The target is a GNAT-like C-terminal domain-containing protein from Schleiferilactobacillus, possibly represented here by a single domain. The binder is a helical minibinder of 90 residues.

Target sequence: MLTLVNMPPQAQEQIRNQKISFSQWQHCLTNSPKQFIAQLLADPALALTVLSRLAAEDDAYFPAHGLSQQVYIDSYRDLTIWAEDHHAKTGVWGITEVPWLTLTLQHKLFRLGRLQFEPLPSSPDPRLPQAAENWLNVHIPADGPLLAADCDASFQRAQAYFHQRWFCCHSWLLAPALQQLLPATSHIIQFQERFSNVAFFPDDRQAEERIFGGLRDDPGQYPTHTELQRTARRYLLSGQKIGTALGFFHLPA

Starting binder sequence: MSDDDERELERLLRKFVPARDVGRLIRELKRAMRRKGRDQVYRAMRILAQYNVNFNSEEAEEFIKVFRRYSRRSRFPSHQWDYFYRFLFA

Modelled complex:
Amino acid sequence: MLTLVNMPPQAQEQIRNQKISFSQWQHCLTNSPKQFIAQLLADPALALTVLSRLAAEDDAYFPAHGLSQQVYIDSYRDLTIWAEDHHAKTGVWGITEVPWLTLTLQHKLFRLGRLQFEPLPSSPDPRLPQAAENWLNVHIPADGPLLAADCDASFQRAQAYFHQRWFCCHSWLLAPALQQLLPATSHIIQFQERFSNVAFFPDDRQAEERIFGGLRDDPGQYPTHTELQRTARRYLLSGQKIGTALGFFHLPA
Amino acid sequence: MSDDDERELERLLRKFVPARDVGRLIRELKRAMRRKGRDQVYRAMRILAQYNVNFNSEEAEEFIKVFRRYSRRSRFPSHQWDYFYRFLFA
Repeated sequence: MLTLVNMPPQAQEQIRNQKISFSQWQHCLTNSPKQFIAQLLADPALALTVLSRLAAEDDAYFPAHGLSQQVYIDSYRDLTIWAEDHHAKTGVWGITEVPWLTLTLQHKLFRLGRLQFEPLPSSPDPRLPQAAENWLNVHIPADGPLLAADCDASFQRAQAYFHQRWFCCHSWLLAPALQQLLPATSHIIQFQERFSNVAFFPDDRQAEERIFGGLRDDPGQYPTHTELQRTARRYLLSGQKIGTALGFFHLPA
Repeated sequence: MSDDDERELERLLRKFVPARDVGRLIRELKRAMRRKGRDQVYRAMRILAQYNVNFNSEEAEEFIKVFRRYSRRSRFPSHQWDYFYRFLFA
């Protein structure tokens, strides 16, 4: 599994060499998820090992629930994404996004092609259309372009598997400010145009974390390696905010 | 943190920990609230788990309102507040 999700060889060696009790960690995840998360947040290297070994033993769940082995692999690509993020920031292999990766281990989050889906048993926000009782919360992995055809295929797959046509998304990718930072032809603008926004959160700094790789108090300290980074930095220096938005999308029959 | 905010935290936390420990717990939470970005939330998760704090949904909402006011508006990504709420109300 780890090779299929492109886990770097050094990280795979670290995972293999660290001694853990698999059964104790599996038991902790099942019976005390708060303690599971808290203990692993305290030790990013241990988190990398525990999350990866539990994920490696989760393969049988997917065919047993009508999901392909490709969905299993895709759903655990976040292990590598966040391990590489930690390594880029600290120089060592570990994971700090423990609450996020625990959702996949709990079978509450699945990647169906380009997008990830989290089935919600009730509306996460009263500003969403009240006629819809069940929702699919949409998440966007940071590992490729948001090609329109790939996103459309993901929504169709999610509807087919979950039998649900109501999607919600709370993301920087829905922020109206992006229309001033990106061309109208960009994949991000095409993605956001699917949604009807019901709330805006200008003080939410998710966009800064995603665009720049981490938060800074002074926008002048942000990196400018990409055109989006340069444009976003200028926008922030002018006193403007990017924020996030909450939106919904109803997949037509 | 305002005096009203600290009193509200004390009221909530006293349900779960002895009065002797509440002061220490609040001091640790105050230090977490001064951290930046997601470290604020993740450190608070560790502290609350150490003290075995298990809010119901109403208590979790009250706690998050206070925590957000102290943590300043522009310092946290939205998805981490959702994880925080789910953690508090598990």

The target site includes a largely hydrophobic helical surface (Ile37, Leu41, Pro99 and Trp100), the nearby Lys34 and Glu97, and a charge-rich stretch from Asp203 to Asp217. All structures and binding outcomes described here are computer predictions, not measurements. Each variant introduces binder mutations into the template, the best design up to that point, and is compared with it.

## Arg73Lys

Arg73, in binder helix 4, has no persistent contact with the target. Taken alone, the Arg73Lys variant is predicted to bind about as tightly as the template. Lysine keeps the charge and likewise stays clear of the target, so the starting design remains the template.

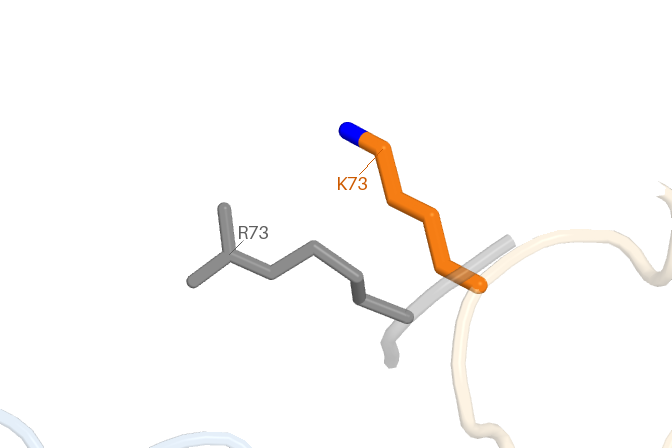
Arg73Lys, with no target residue near enough to draw; close-ups show old side chains in gray, new ones in orange and target residues in blue. In every panel, a dashed line is a polar contact in that particular model; the discussion ignores those that don't recur across predictions.

## Arg38Phe and Ala49Glu

Both mutations lie in helix 3. Arg38 forms salt bridges with target Glu97 and Glu209, close to target Lys89, while the Ala49 backbone hydrogen-bonds to target Gln35. Their predicted effect on binding is a large reduction, and the binder cannot be placed reliably. Phenylalanine cannot pair with carboxylates, and glutamate may crowd a close approach, so either could be responsible.

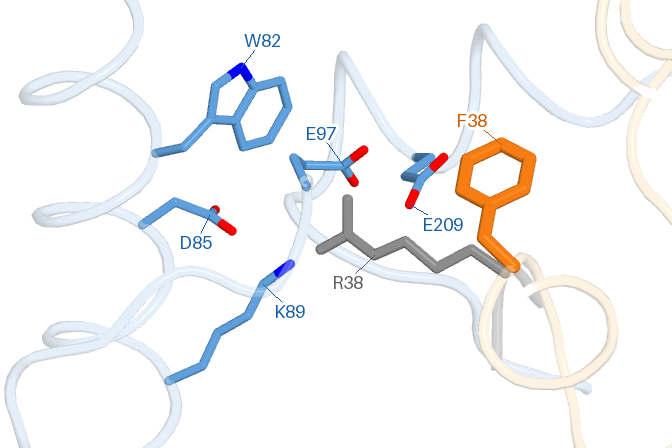
Arg38Phe on the earlier pose, with target Trp82, Asp85, Lys89, Glu97 and Glu209.

## Arg46His and Arg75Leu

Arg46, in helix 3, rests against target Ala38, Leu41 and Ala42, and loop residue Arg75 grazes target Asp203, Arg205 and Leu215. In the presence of Arg46His and Arg75Leu, modelled binding appears diminished. No dependable pose emerges. Histidine may lack the reach of arginine, and leucine may suit a mostly charged patch poorly, but the two effects are not separated.

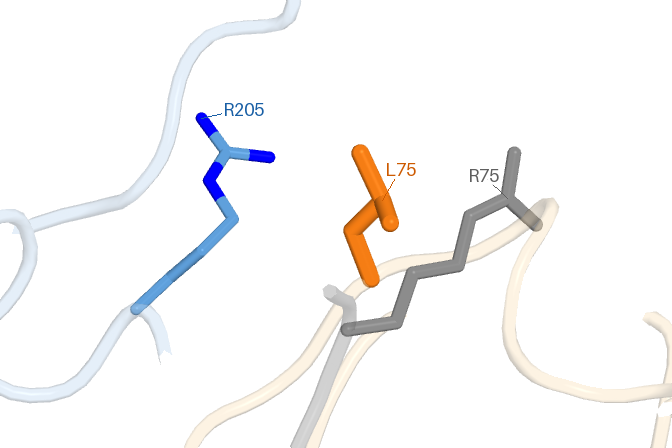
Arg75Leu beside target Arg205.

## Arg68Met and Ser74Ala

In helix 4, Arg68 makes no lasting target contact, whereas Ser74 has a backbone hydrogen bond with target Arg205. The Arg68Met/Ser74Ala variant is expected to bind about as tightly as the template and is not retained. Neither new residue engages the target, which suggests that the bond to Arg205 is dispensable.

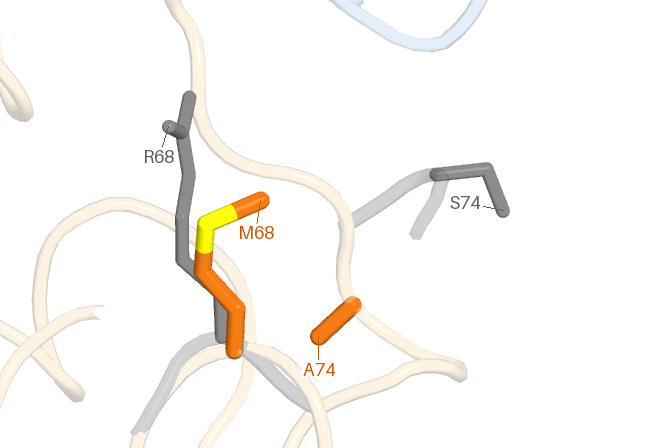
Ser74Ala and Arg68Met, with no target residue in range.

## Met45Ile

Met45, in helix 3, lies against target Leu41 and Pro99. The computed effect of Met45Ile on binding is neutral, and the template stands. Isoleucine reaches only Leu41. Binder Phe87 also loses target Ile37, while the backbone of binder Val53 gains a hydrogen bond to target Lys34. A shorter hydrophobic side chain is apparently sufficient here.

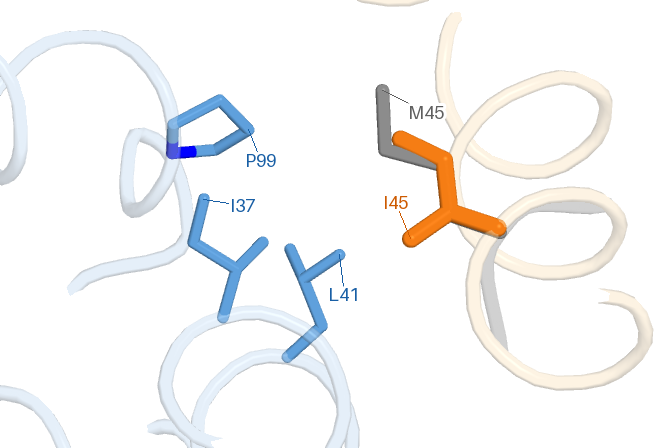
Met45Ile with target Ile37, Leu41 and Pro99.

## Arg38Tyr and Leu88Asp

Arg38 pairs with target Glu97 and Glu209, and Leu88, in helix 5, hydrogen-bonds through its backbone to target Lys34. With Arg38Tyr and Leu88Asp, predicted binding appears greatly diminished, leaving no credible pose. Both aromatic replacements of Arg38 thus accompany large losses, consistent with a need for its charge. Each comes with a second mutation, however, and Asp88 may itself disturb helix 5.

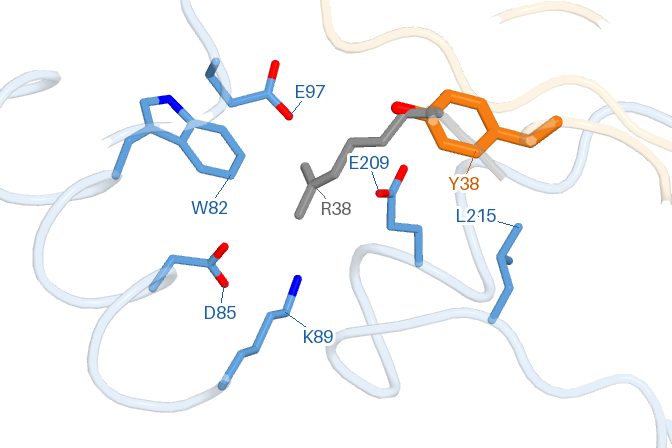
Arg38Tyr on the earlier pose, with target Trp82, Asp85, Lys89, Glu97, Glu209 and Leu215.

## Arg73Lys and Phe87Tyr

Arg73Lys, away from the interface, is combined with Phe87Tyr in helix 5, where the phenylalanine contacts target Lys34 and Ile37. This variant is predicted to bind about as tightly as the template, which is kept. Tyrosine settles against target Ile37 and Leu41. The ring probably preserves the hydrophobic packing, with no evident benefit from the hydroxyl.

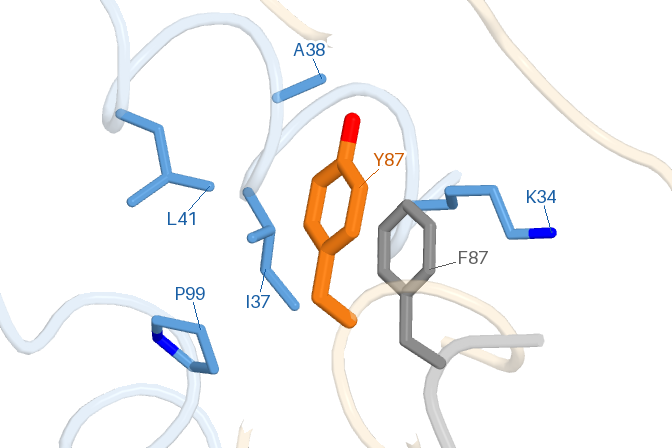
Phe87Tyr with target Lys34, Ile37, Ala38, Leu41 and Pro99.

## Ser57Lys and Ser74Ala

Ser57, in helix 4, has no stable target contact, and Ser74 makes the backbone bond to target Arg205. The predicted effect of Ser57Lys and Ser74Ala on binding is a large improvement, and this variant becomes the template.

Neither new side chain holds a target contact. Elsewhere, binder Lys36 gains packing with target Leu215, binder Val53 bonds to target Lys34, and binder Ser78 meets target Phe201, while a few other contacts lapse. These shifts do not clearly explain the gain. Ser74Ala was neutral alongside Arg68Met, which hints at Lys57 or the combination, but neither mutation is tested alone.

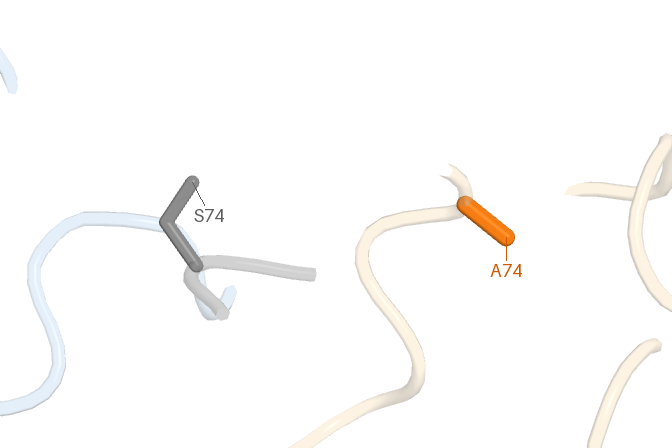
Ser74Ala, with no target residue close enough to show.

## Asn54Ser

Loop residue Asn54 hydrogen-bonds to target Lys34. In the presence of Asn54Ser, computed binding appears diminished, and the mutation is dropped. Serine only brushes the lysine, probably because it is too short to take the place of the amide.

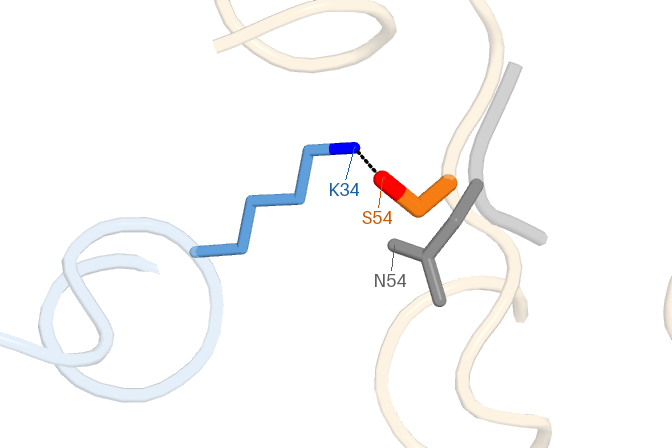
Asn54Ser beside target Lys34.

## Lys36Arg

Lys36, in a binder loop, lies along target Leu215 and forms a salt bridge with target Asp217. Taken alone, the Lys36Arg variant is predicted to bind far less tightly than the template. Arginine keeps the salt bridge but loses Leu215. Charge alone therefore seems insufficient, and the slimmer lysine may fit better, although so small a contact change hardly accounts for the size of the loss.

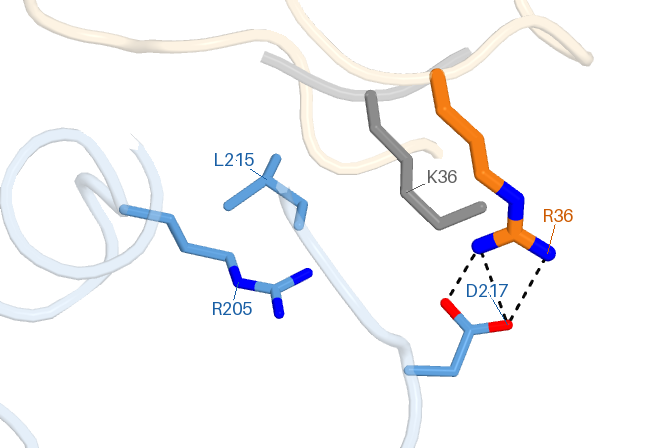
Lys36Arg with target Arg205, Leu215 and Asp217.

## Gln80Tyr

Gln80, in helix 5, makes no sustained contact with the target. The modelled effect of Gln80Tyr on binding is an improvement, and the mutation joins Ser57Lys and Ser74Ala in the template. Tyrosine packs against target Trp100, while binder Tyr83 gives up target Glu118 and Asn137 and gains target Pro99. The aromatic rings plausibly cover this hydrophobic surface better than before.

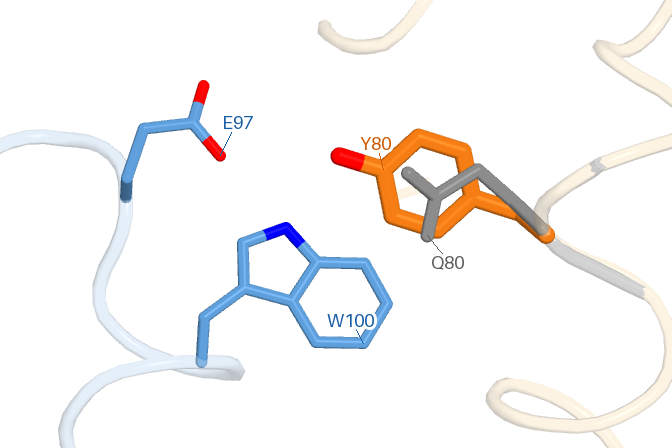
Gln80Tyr with target Glu97 and Trp100.

## Arg75Asn and His79Asp

In the current template, Arg75 contacts target Asp203 and Arg205 and hydrogen-bonds to the Asp203 backbone. His79, in helix 5, nestles against target His170, Asp204 and Gln206 and hydrogen-bonds to Asp204. With Arg75Asn and His79Asp, predicted binding appears diminished.

Asn75 keeps the packing and forms a backbone hydrogen bond with target Arg205. Asp79 bonds to target Gln206 and pairs with target Arg210, but leaves His170 and Asp204. The new salt bridge seemingly does not make up for the histidine.

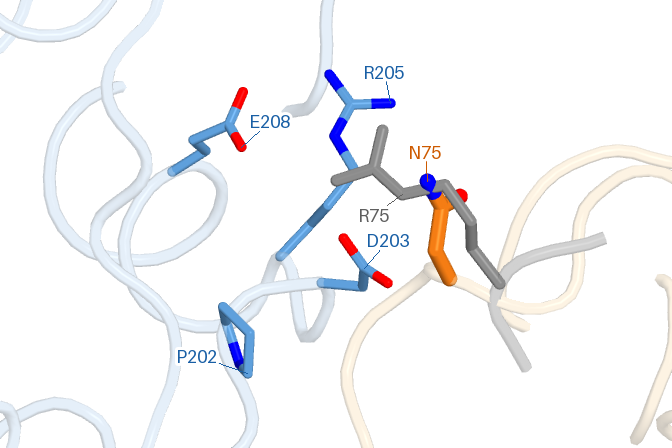
Arg75Asn with target Pro202, Asp203, Arg205 and Glu208.

## His79Asp

Here His79Asp alone removes the ring that contacts target His170, Asp204 and Gln206. This variant is expected to bind far less tightly than the template. Aspartate again reaches target Gln206 and Arg210, but also sits near target Glu209. Lost packing and a carboxylate among acidic neighbours are likely causes. The milder loss in the double variant suggests that Asn75 partly compensates.

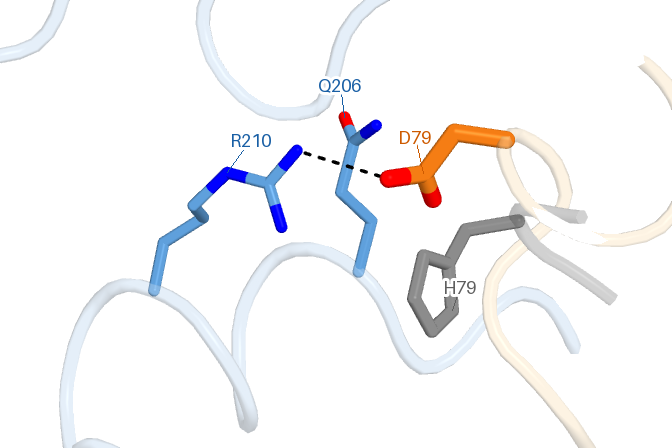
His79Asp with target Gln206 and Arg210.

## Leu25Ala

Leu25 lies in helix 2, away from the interface. The predicted effect of Leu25Ala on binding is a large reduction. Alanine does not reach the target either, yet binder Lys36 loses target Leu215 and binder Arg38 loses its salt bridge with target Asp85. The leucine may support the fold that positions these residues.

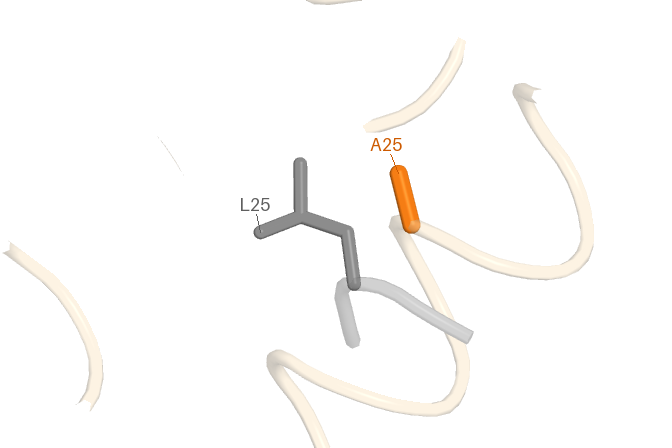
Leu25Ala, with no target residue nearby.

## Asn54Ser and Ile64Ala

Asn54 now only skims target Lys34, and Ile64, in helix 4, has no regular target contact. In the presence of Asn54Ser and Ile64Ala, modelled binding appears greatly diminished. Ser54 remains marginal and Ala64 stays off the interface, while binder Lys36 and Arg38 again lose target Leu215 and Asp85. Asn54Ser alone cost less on an earlier template, so weakened internal packing at position 64 may add to the loss.

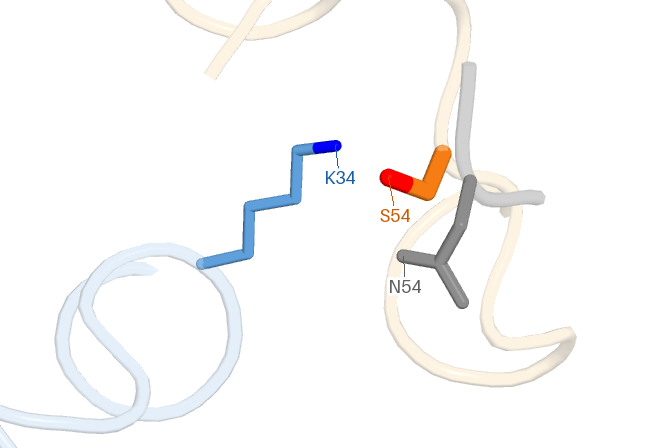
Asn54Ser beside target Lys34.

## Asn52Asp

Loop residue Asn52 makes a glancing contact with target Gln35. Taken alone, the Asn52Asp variant is predicted to bind less tightly than the template. Aspartate holds no target contact, the binder shifts, and its Lys36 parts from both target Leu215 and Asp217. The added charge may unsettle the loop, though the local contacts do not establish this.

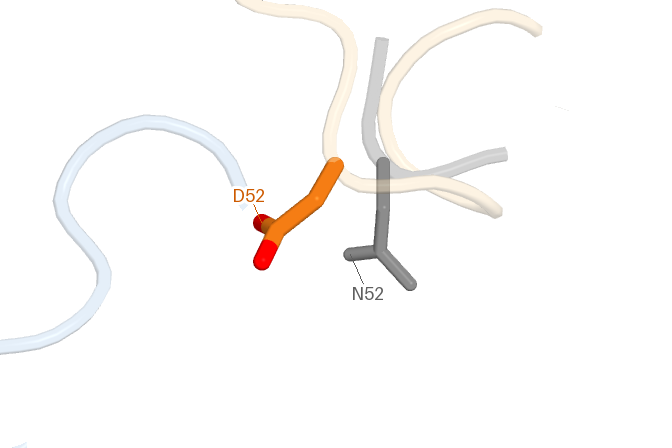
Asn52Asp, with no target residue within drawing distance.

## What the target favors

The best design overall carries Ser57Lys, Ser74Ala and Gln80Tyr. Its interface is modelled with confidence, and it is predicted to bind far better than the starting design.

Final binder sequence: MSDDDERELERLLRKFVPARDVGRLIRELKRAMRRKGRDQVYRAMRILAQYNVNFNKEEAEEFIKVFRRYSRRARFPSHYWDYFYRFLFA

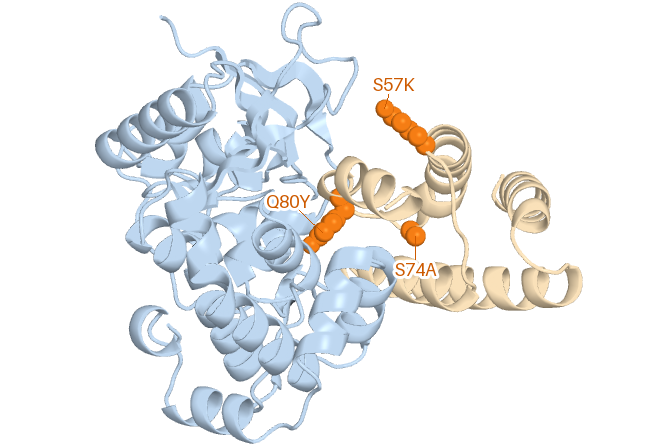
The final complex, with the target in pale blue, the binder in pale orange and the mutated side chains as orange spheres.

The predictions favor a binder that covers the target's hydrophobic surface with aromatic and aliphatic side chains. Binder Tyr80 and Tyr83 meet target Trp100, and binder Tyr42, Met45 and the long chain of Arg46 meet target Leu41. Isoleucine is tolerated at binder position 45, as is tyrosine in place of Phe87, beside target Ile37.

The charged parts of the site appear more selective. They favor lysine at binder position 36 for target Leu215 and Asp217, histidine at 79 for target His170, Asp204 and Gln206, and probably arginine at 38 for target Asp85 and Glu97. Binder Arg86 adds an untested salt bridge to target Glu118. Away from the interface, Lys57 and Ala74 are favored as a pair.

The models disfavor arginine at binder position 36, aspartate at 52 or 79, and serine at 54. They also argue against shortening Leu25 and, less certainly, against shortening Ile64 or placing an aromatic residue at 38.